Student: The target is a DUF4878 domain-containing protein from Neisseriaceae, or possibly one domain of it: MKKWICLLPLVSLLTACGGEPSNSDIKGALAKTLAAQMNIYSTADQMTGGDTNLSEIAEKIQSNLSVSKAGSCVKADTEGKRFECPISYEIGEYEINGMKVPANTGSTTIVLVRTDSGWAAY

The starting binder is a nanobody: QVKLEESGGGLVQAGGSLRLSCAASGSINIRLIFGWFRQAPGKEREFVADINWFFGFTYYADSVKGRFTIYRDNYKNTVYLQMNSLKPEDTAVYYCNARDVATGENYWGQGTQVTVSS

In silico complex, binder last:
Amino acid sequence: MKKWICLLPLVSLLTACGGEPSNSDIKGALAKTLAAQMNIYSTADQMTGGDTNLSEIAEKIQSNLSVSKAGSCVKADTEGKRFECPISYEIGEYEINGMKVPANTGSTTIVLVRTDSGWAAY
Amino acid sequence: QVKLEESGGGLVQAGGSLRLSCAASGSINIRLIFGWFRQAPGKEREFVADINWFFGFTYYADSVKGRFTIYRDNYKNTVYLQMNSLKPEDTAVYYCNARDVATGENYWGQGTQVTVSS
């Protein structure tokens, strides 16, 4: 059985391994999406009287998030910057302000786009 | 395009419980926030609760905190509203909503009637 472990020099790992995002890249992109969404909630919270601890919620989600590819990503452009990635994920149980948030699991397909600042998830 | 279909409404006595379901289809993505709004006769539509589709965090109107719980099942693309300790003032048409937080685009269901008798 052939392994897709790259034995090439470090500088060419991304190009030699097909260029698709890694599990670490996907988790990082999701963390950026979470931060953006919390910024939008911060605006809404201000309008509704504002007692939600959004930074603590974001930290809890991020530290309890596990994500992995559920199969190979599919290249979605000719330049190799856009990939459709099937993922499995879990956000483990956490507690915020004395309230338990139950664990949640799922699978979905997300879009990863390579940008100058790293991967973005859509 | 996201399509939303509510179910689970009905008539219930005060103090009772109902669970609403909102089945979603179409282009579901990680930027969506799903929620419930309600509108009683002669009143403006008001926010009830929402949940971030992917990350699962929730927000509730003060009038329903501790009585209502929103949750989702990402495998079924369905959002639920568990309504406990119902009061006559909870009587309304309940609408499921999905909002793309990046574009501000909203998608609405057709509504389901909840009637709480005293």

Where does it sit?

Tutor: Numbering each chain sequentially, it covers a helical face including target L30, Q37 and Y41, and neighboring strands bearing I87, Y89 and Y122. All structures and binding effects here are model predictions, not experimental findings.

Student: Binder Y59, in CDR2, rests against target Y41 and T48. Does Y59->W weaken the predicted interaction?

Tutor: Yes, it weakens it, and no reliable pose emerges. The larger indole may not fit there.

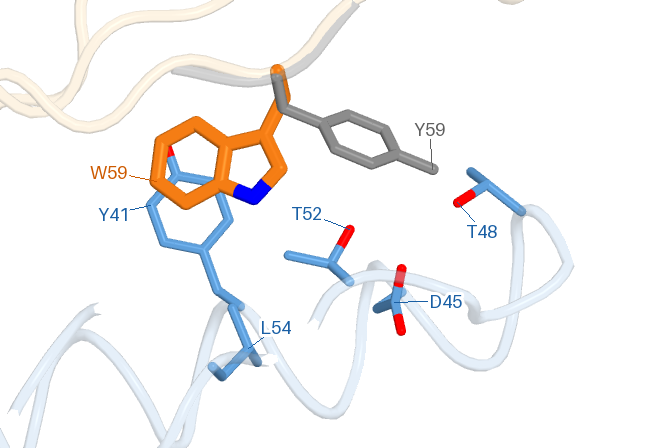
Y59->W overlaid on the earlier pose near target Y41, D45 and T48, with the old side chain gray, the new orange and target residues blue. These views use one predicted model apiece and draw its polar contacts as dashes; the text counts only contacts that most of the models share.

Student: Binder F54, also in CDR2, contacts target L30, I87 and Y89. Does F54->L gain or lose affinity?

Tutor: It loses much of its predicted affinity, and its placement is uncertain. Leucine is hydrophobic too, so this patch probably needs the broad, flat ring.

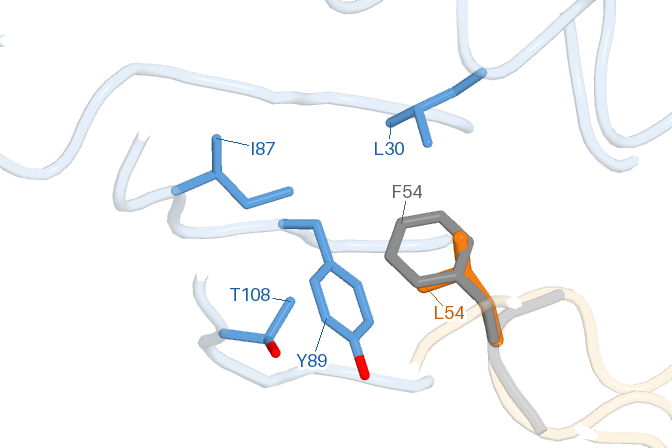
F54->L beside target L30, I87 and Y89.

Student: Binder I30, in CDR1, touches target T33, A121 and Y122, its backbone hydrogen-bonding to Q37. Binder R99, in CDR3, grazes target I40. True or false: I30->R with R99->Y would favor binding.

Tutor: False; the pair is predicted to disfavor it strongly, leaving no dependable pose. A charge may suit position 30's largely nonpolar surroundings badly, but either replacement could be responsible.

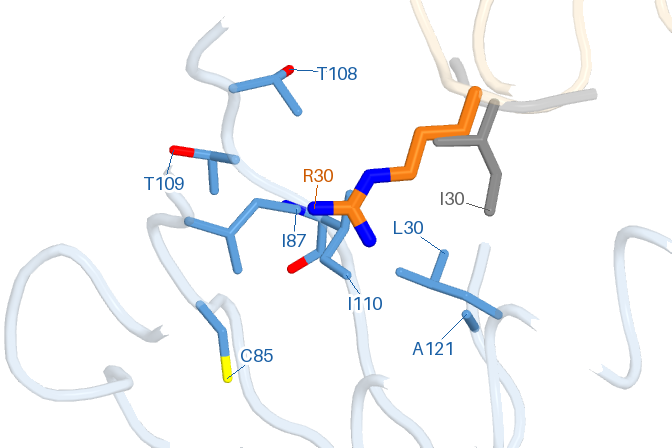
I30->R overlaid on the earlier pose near target L30, I110 and A121.

Student: Binder R31, in CDR1, brushes target Q37 and Y122, while binder V101, in CDR3, contacts target Q37 and I40. Would R31->Q with V101->S make a poorer binder?

Tutor: No, a better one by prediction, and it becomes the current lead. Q31 hydrogen-bonds to target T33 and the A121 backbone, bonds to Q37 through its own backbone, and lies against Y122. S101 touches only Q37. The new bonds plausibly help, though this pair cannot apportion credit.

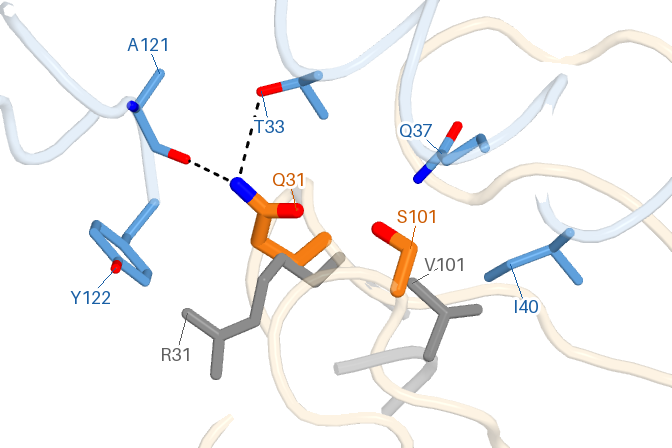
R31->Q and V101->S with target T33, Q37, I40, A121 and Y122.

Student: Binder R99 now leans on target I40, and binder S101 on target Q37. Does R99->Y with S101->D weaken the interaction?

Tutor: Yes, the predicted interaction weakens greatly, and no trustworthy pose remains. Trading a positive charge for a ring and adding a negative charge could each be costly.

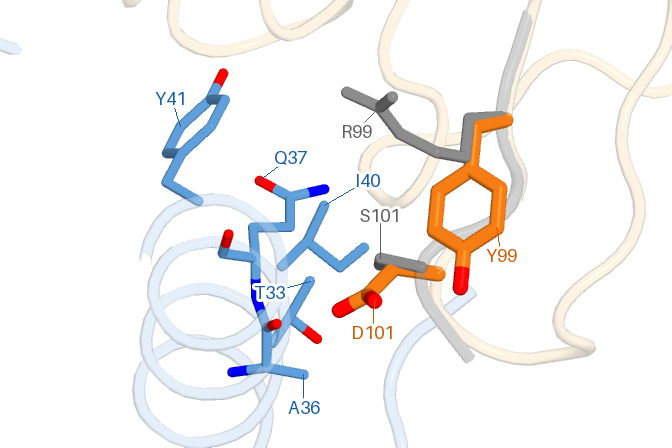
R99->Y and S101->D overlaid on the earlier pose near target Q37 and I40.

Student: Binder I30 contacts target A121 and Y122, with its backbone bond to Q37. Does I30->V gain or lose affinity?

Tutor: It gains predicted affinity and becomes the current lead. Valine keeps those contacts and adds target L30 and I110. Being one carbon smaller, it may settle more snugly among them.

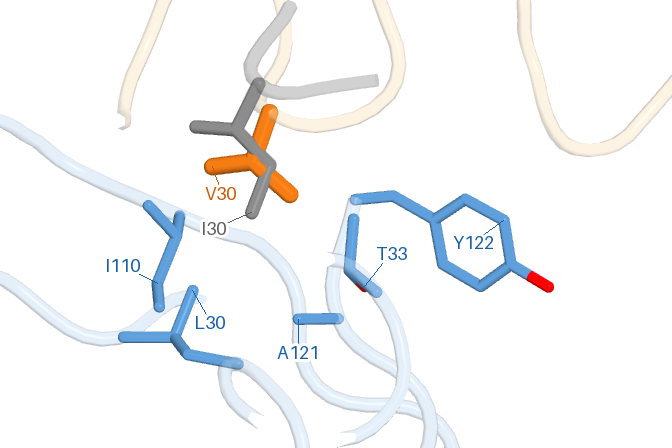
I30->V among target L30, I110, A121 and Y122.

Student: Starting from those valine contacts, true or false: V30->P would favor binding.

Tutor: False; it is expected to disfavor binding. Proline keeps the others but loses target A121. Elsewhere, binder F55 leaves target I91, and binder Y59 loses a hydrogen bond to target D45. Proline's constrained backbone may nudge the nanobody's seating.

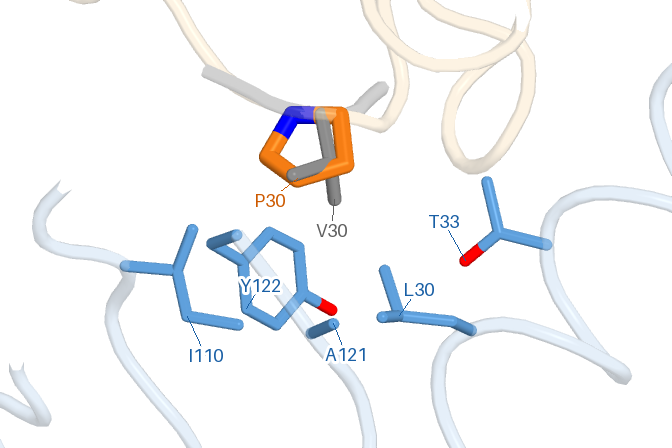
V30->P among target L30, I110, A121 and Y122.

Student: Binder F57, in CDR2, lies against target M38, Y41, L54 and I57. Would F57->K make a poorer binder?

Tutor: Yes, a much poorer one in the model, with no convincing pose. Lysine probably sacrifices ring packing while bringing a charge into a greasy patch.

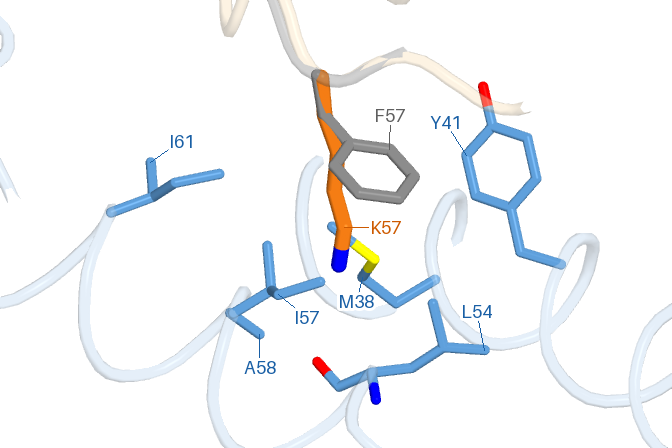
F57->K overlaid on the earlier pose near target M38, Y41, L54 and I57.

Student: Binder N52, in CDR2, hydrogen-bonds to target Q37 and touches Y41. Does N52->S weaken the interaction?

Tutor: No, the predicted interaction tightens greatly, making this the current lead. Serine keeps the Q37 bond without touching Y41. Binder F57 gains target L34, Q37 and I61 while leaving I57. Binder F55 loses target I91, and binder N74 its bond to target Y89. The smaller side chain may let the loop seat better against the helices.

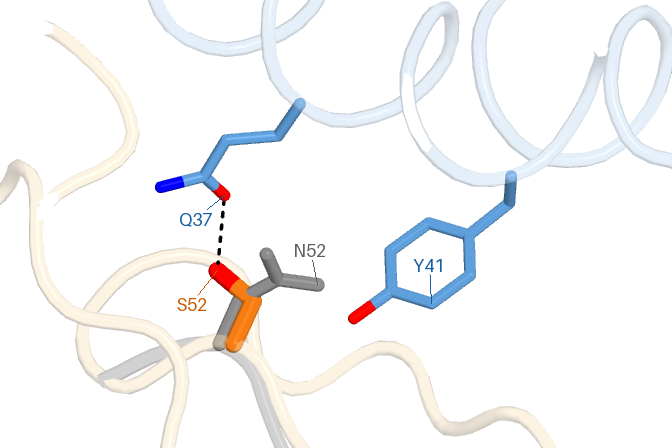
N52->S beside target Q37 and Y41.

Student: Binder F57 now touches target L34, Q37, M38, Y41 and I61. Does F57->L gain or lose affinity?

Tutor: It loses heavily in predicted affinity. Leucine gives up target L34 and Q37, although it gains I57, and both it and binder S52 form backbone hydrogen bonds to target Y41. These apparently cannot replace the ring's reach.

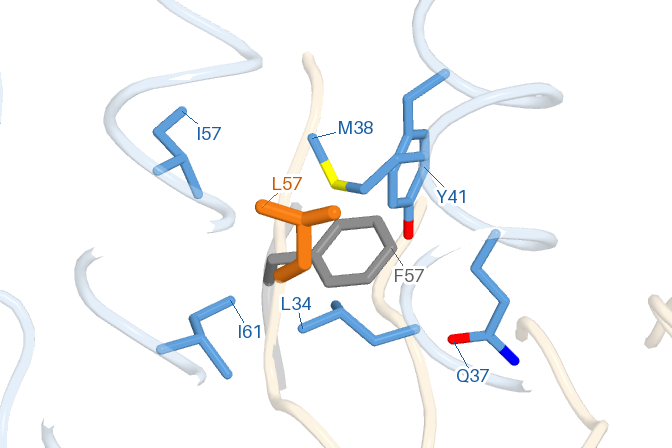
F57->L with target L34, Q37, M38, Y41, I57 and I61.

Student: Binder Q31 bonds to target T33, Q37 and A121 and rests on Y122. True or false: Q31->Y would favor binding.

Tutor: False; it is predicted to disfavor binding strongly. Tyrosine retains the Q37 and A121 bonds and Y122 contact but merely touches T33. Binder S101 loses target Q37, while binder N74 regains target Y89. The missing T33 bond and added bulk may matter, though the contacts hardly explain so large a drop.

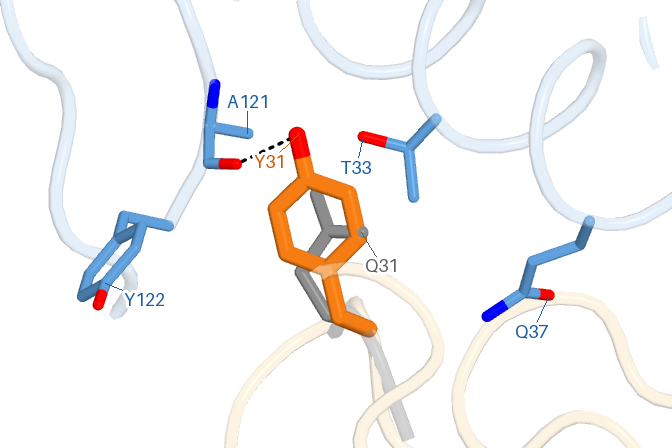
Q31->Y with target T33, Q37, A121 and Y122.

Student: Binder F54 sits on target L30, I87 and Y89, and its neighbor F55 on target L30, T33, L34, Q37 and I61. Would F54->M with F55->L make a poorer binder?

Tutor: Yes, far poorer by prediction, and the pose shifts. M54 loses target I87 while gaining L34 and a backbone bond to N104. L55 touches only target L34 and M38, and binder Q31 loses its bonds to target T33 and A121. The two rings together probably hold the nanobody in position.

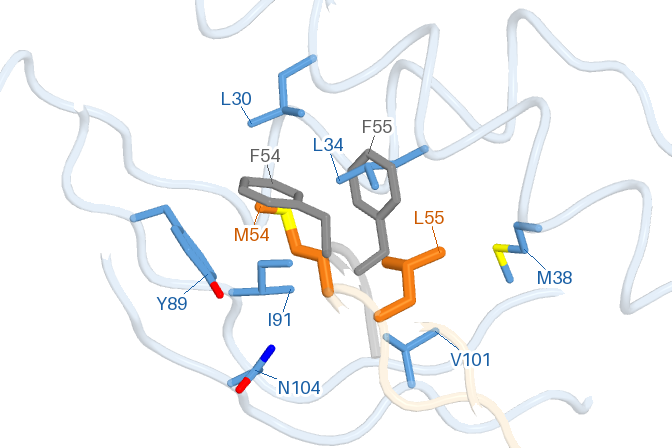
F54->M and F55->L near target L30, L34, M38, Y89 and N104.

Student: Binder S101 touches and hydrogen-bonds to target Q37. Does S101->V weaken the interaction?

Tutor: No, the predicted interaction is essentially unaffected, and the current lead stays. Valine loses the bond but contacts target A36 and Q37. This suggests that R31->Q drove the earlier paired gain, although the background has since changed.

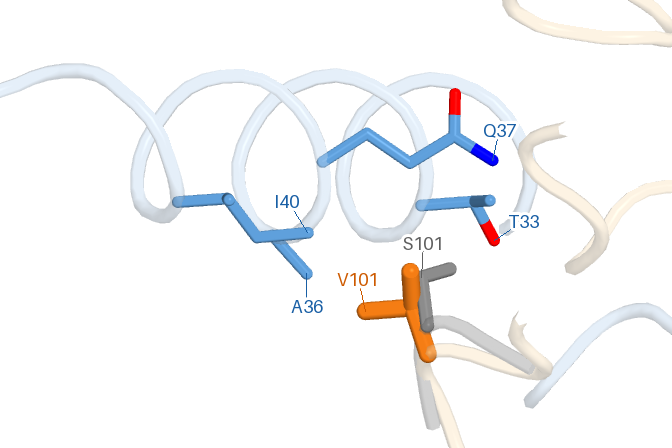
S101->V near target A36 and Q37.

Student: Binder Y59 now touches target Y41, D45 and T52 and hydrogen-bonds to D45 and T48, while binder F54 covers target L30, I87 and Y89. Does F54->T with Y59->F gain or lose affinity?

Tutor: Predicted affinity falls sharply, with no reliable pose. One replacement removes a ring, the other a hydrogen-bonding hydroxyl. Since F54->L alone was so damaging, the hydroxyl's importance remains unresolved.

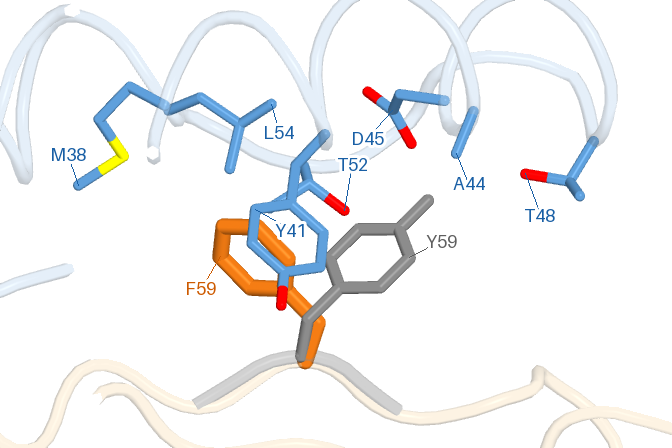
Y59->F overlaid on the earlier pose near target Y41, D45, T48 and T52.

Student: Binder F57 still spans target L34, Q37, M38, Y41 and I61, and binder S101 bonds to target Q37. True or false: F57->L with S101->T would favor binding.

Tutor: False; the model strongly disfavors it. L57 loses target L34, Q37 and M38, despite gaining I57 and a backbone bond to Y41. T101 touches target I40 instead of Q37, and binder framework residue K65 loses its salt bridge to target D51. F57->L fared similarly alone, so threonine need not be at fault.

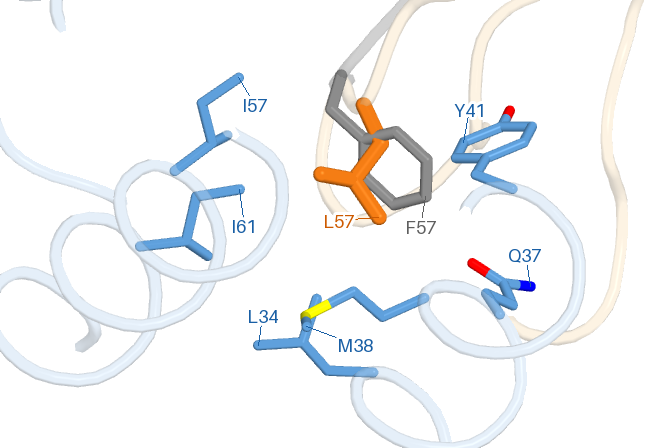
F57->L with target L34, Q37, M38, Y41, I57 and I61.

Student: Binder F54 contacts target L30, I87 and Y89, and binder R99 just reaches target I40. Would F54->G with R99->L make a poorer binder?

Tutor: Yes, it is predicted to be much poorer, with its pose unresolved. Glycine presumably leaves the hydrophobic patch uncovered and loosens the loop. The contribution of R99->L cannot be separated.

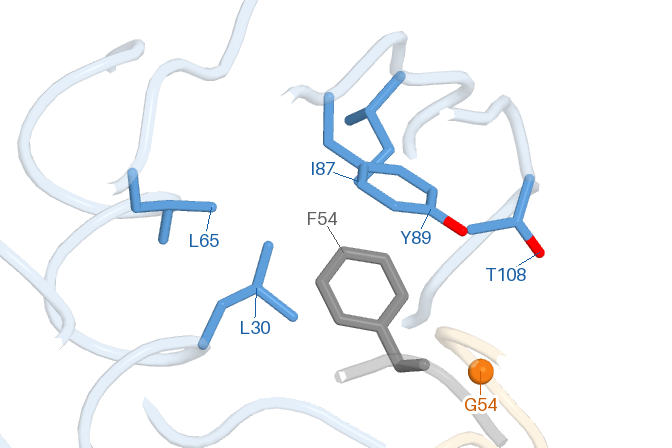
F54->G near target L30, I87 and Y89.

Student: Which design comes out best overall?

Tutor: The one carrying I30->V, R31->Q, N52->S and V101->S, with a confidently modelled interface and far better predicted binding than the start: QVKLEESGGGLVQAGGSLRLSCAASGSINVQLIFGWFRQAPGKEREFVADISWFFGFTYYADSVKGRFTIYRDNYKNTVYLQMNSLKPEDTAVYYCNARDSATGENYWGQGTQVTVSS

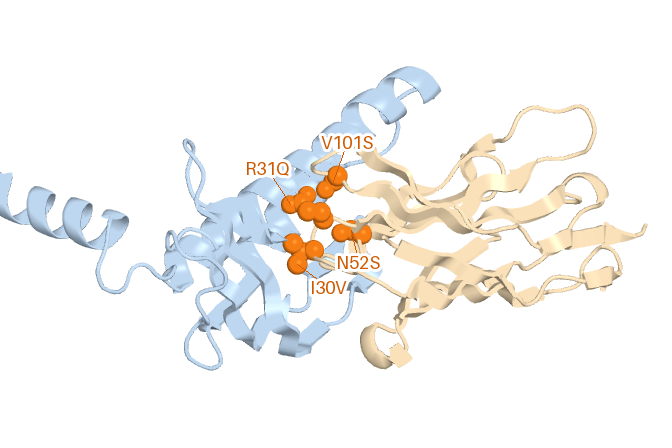
The final complex, with the target pale blue, the binder pale orange and the changed side chains as orange spheres.

Student: What does this target want from a binder?

Tutor: The predictions favor aromatic rings in CDR2: binder F54 over target L30, I87 and Y89, and binder F57 across target L34, M38, Y41 and I61. Binder F55 packs between them, though it is never replaced alone. Binder position 59 prefers tyrosine to tryptophan.

They also favor compact or polar residues nearby: valine at binder position 30 against target L30, A121 and Y122, glutamine at 31 bonding to target T33 and A121, and serine at 52 bonding to target Q37. Binder position 101 accepts serine or valine.

They discourage swapping the rings at binder positions 54 and 57 for leucine, and placing lysine at 57, proline at 30 or tyrosine at 31. Every design replacing binder R99 fares badly, but always alongside another replacement, so keeping it is only a precaution.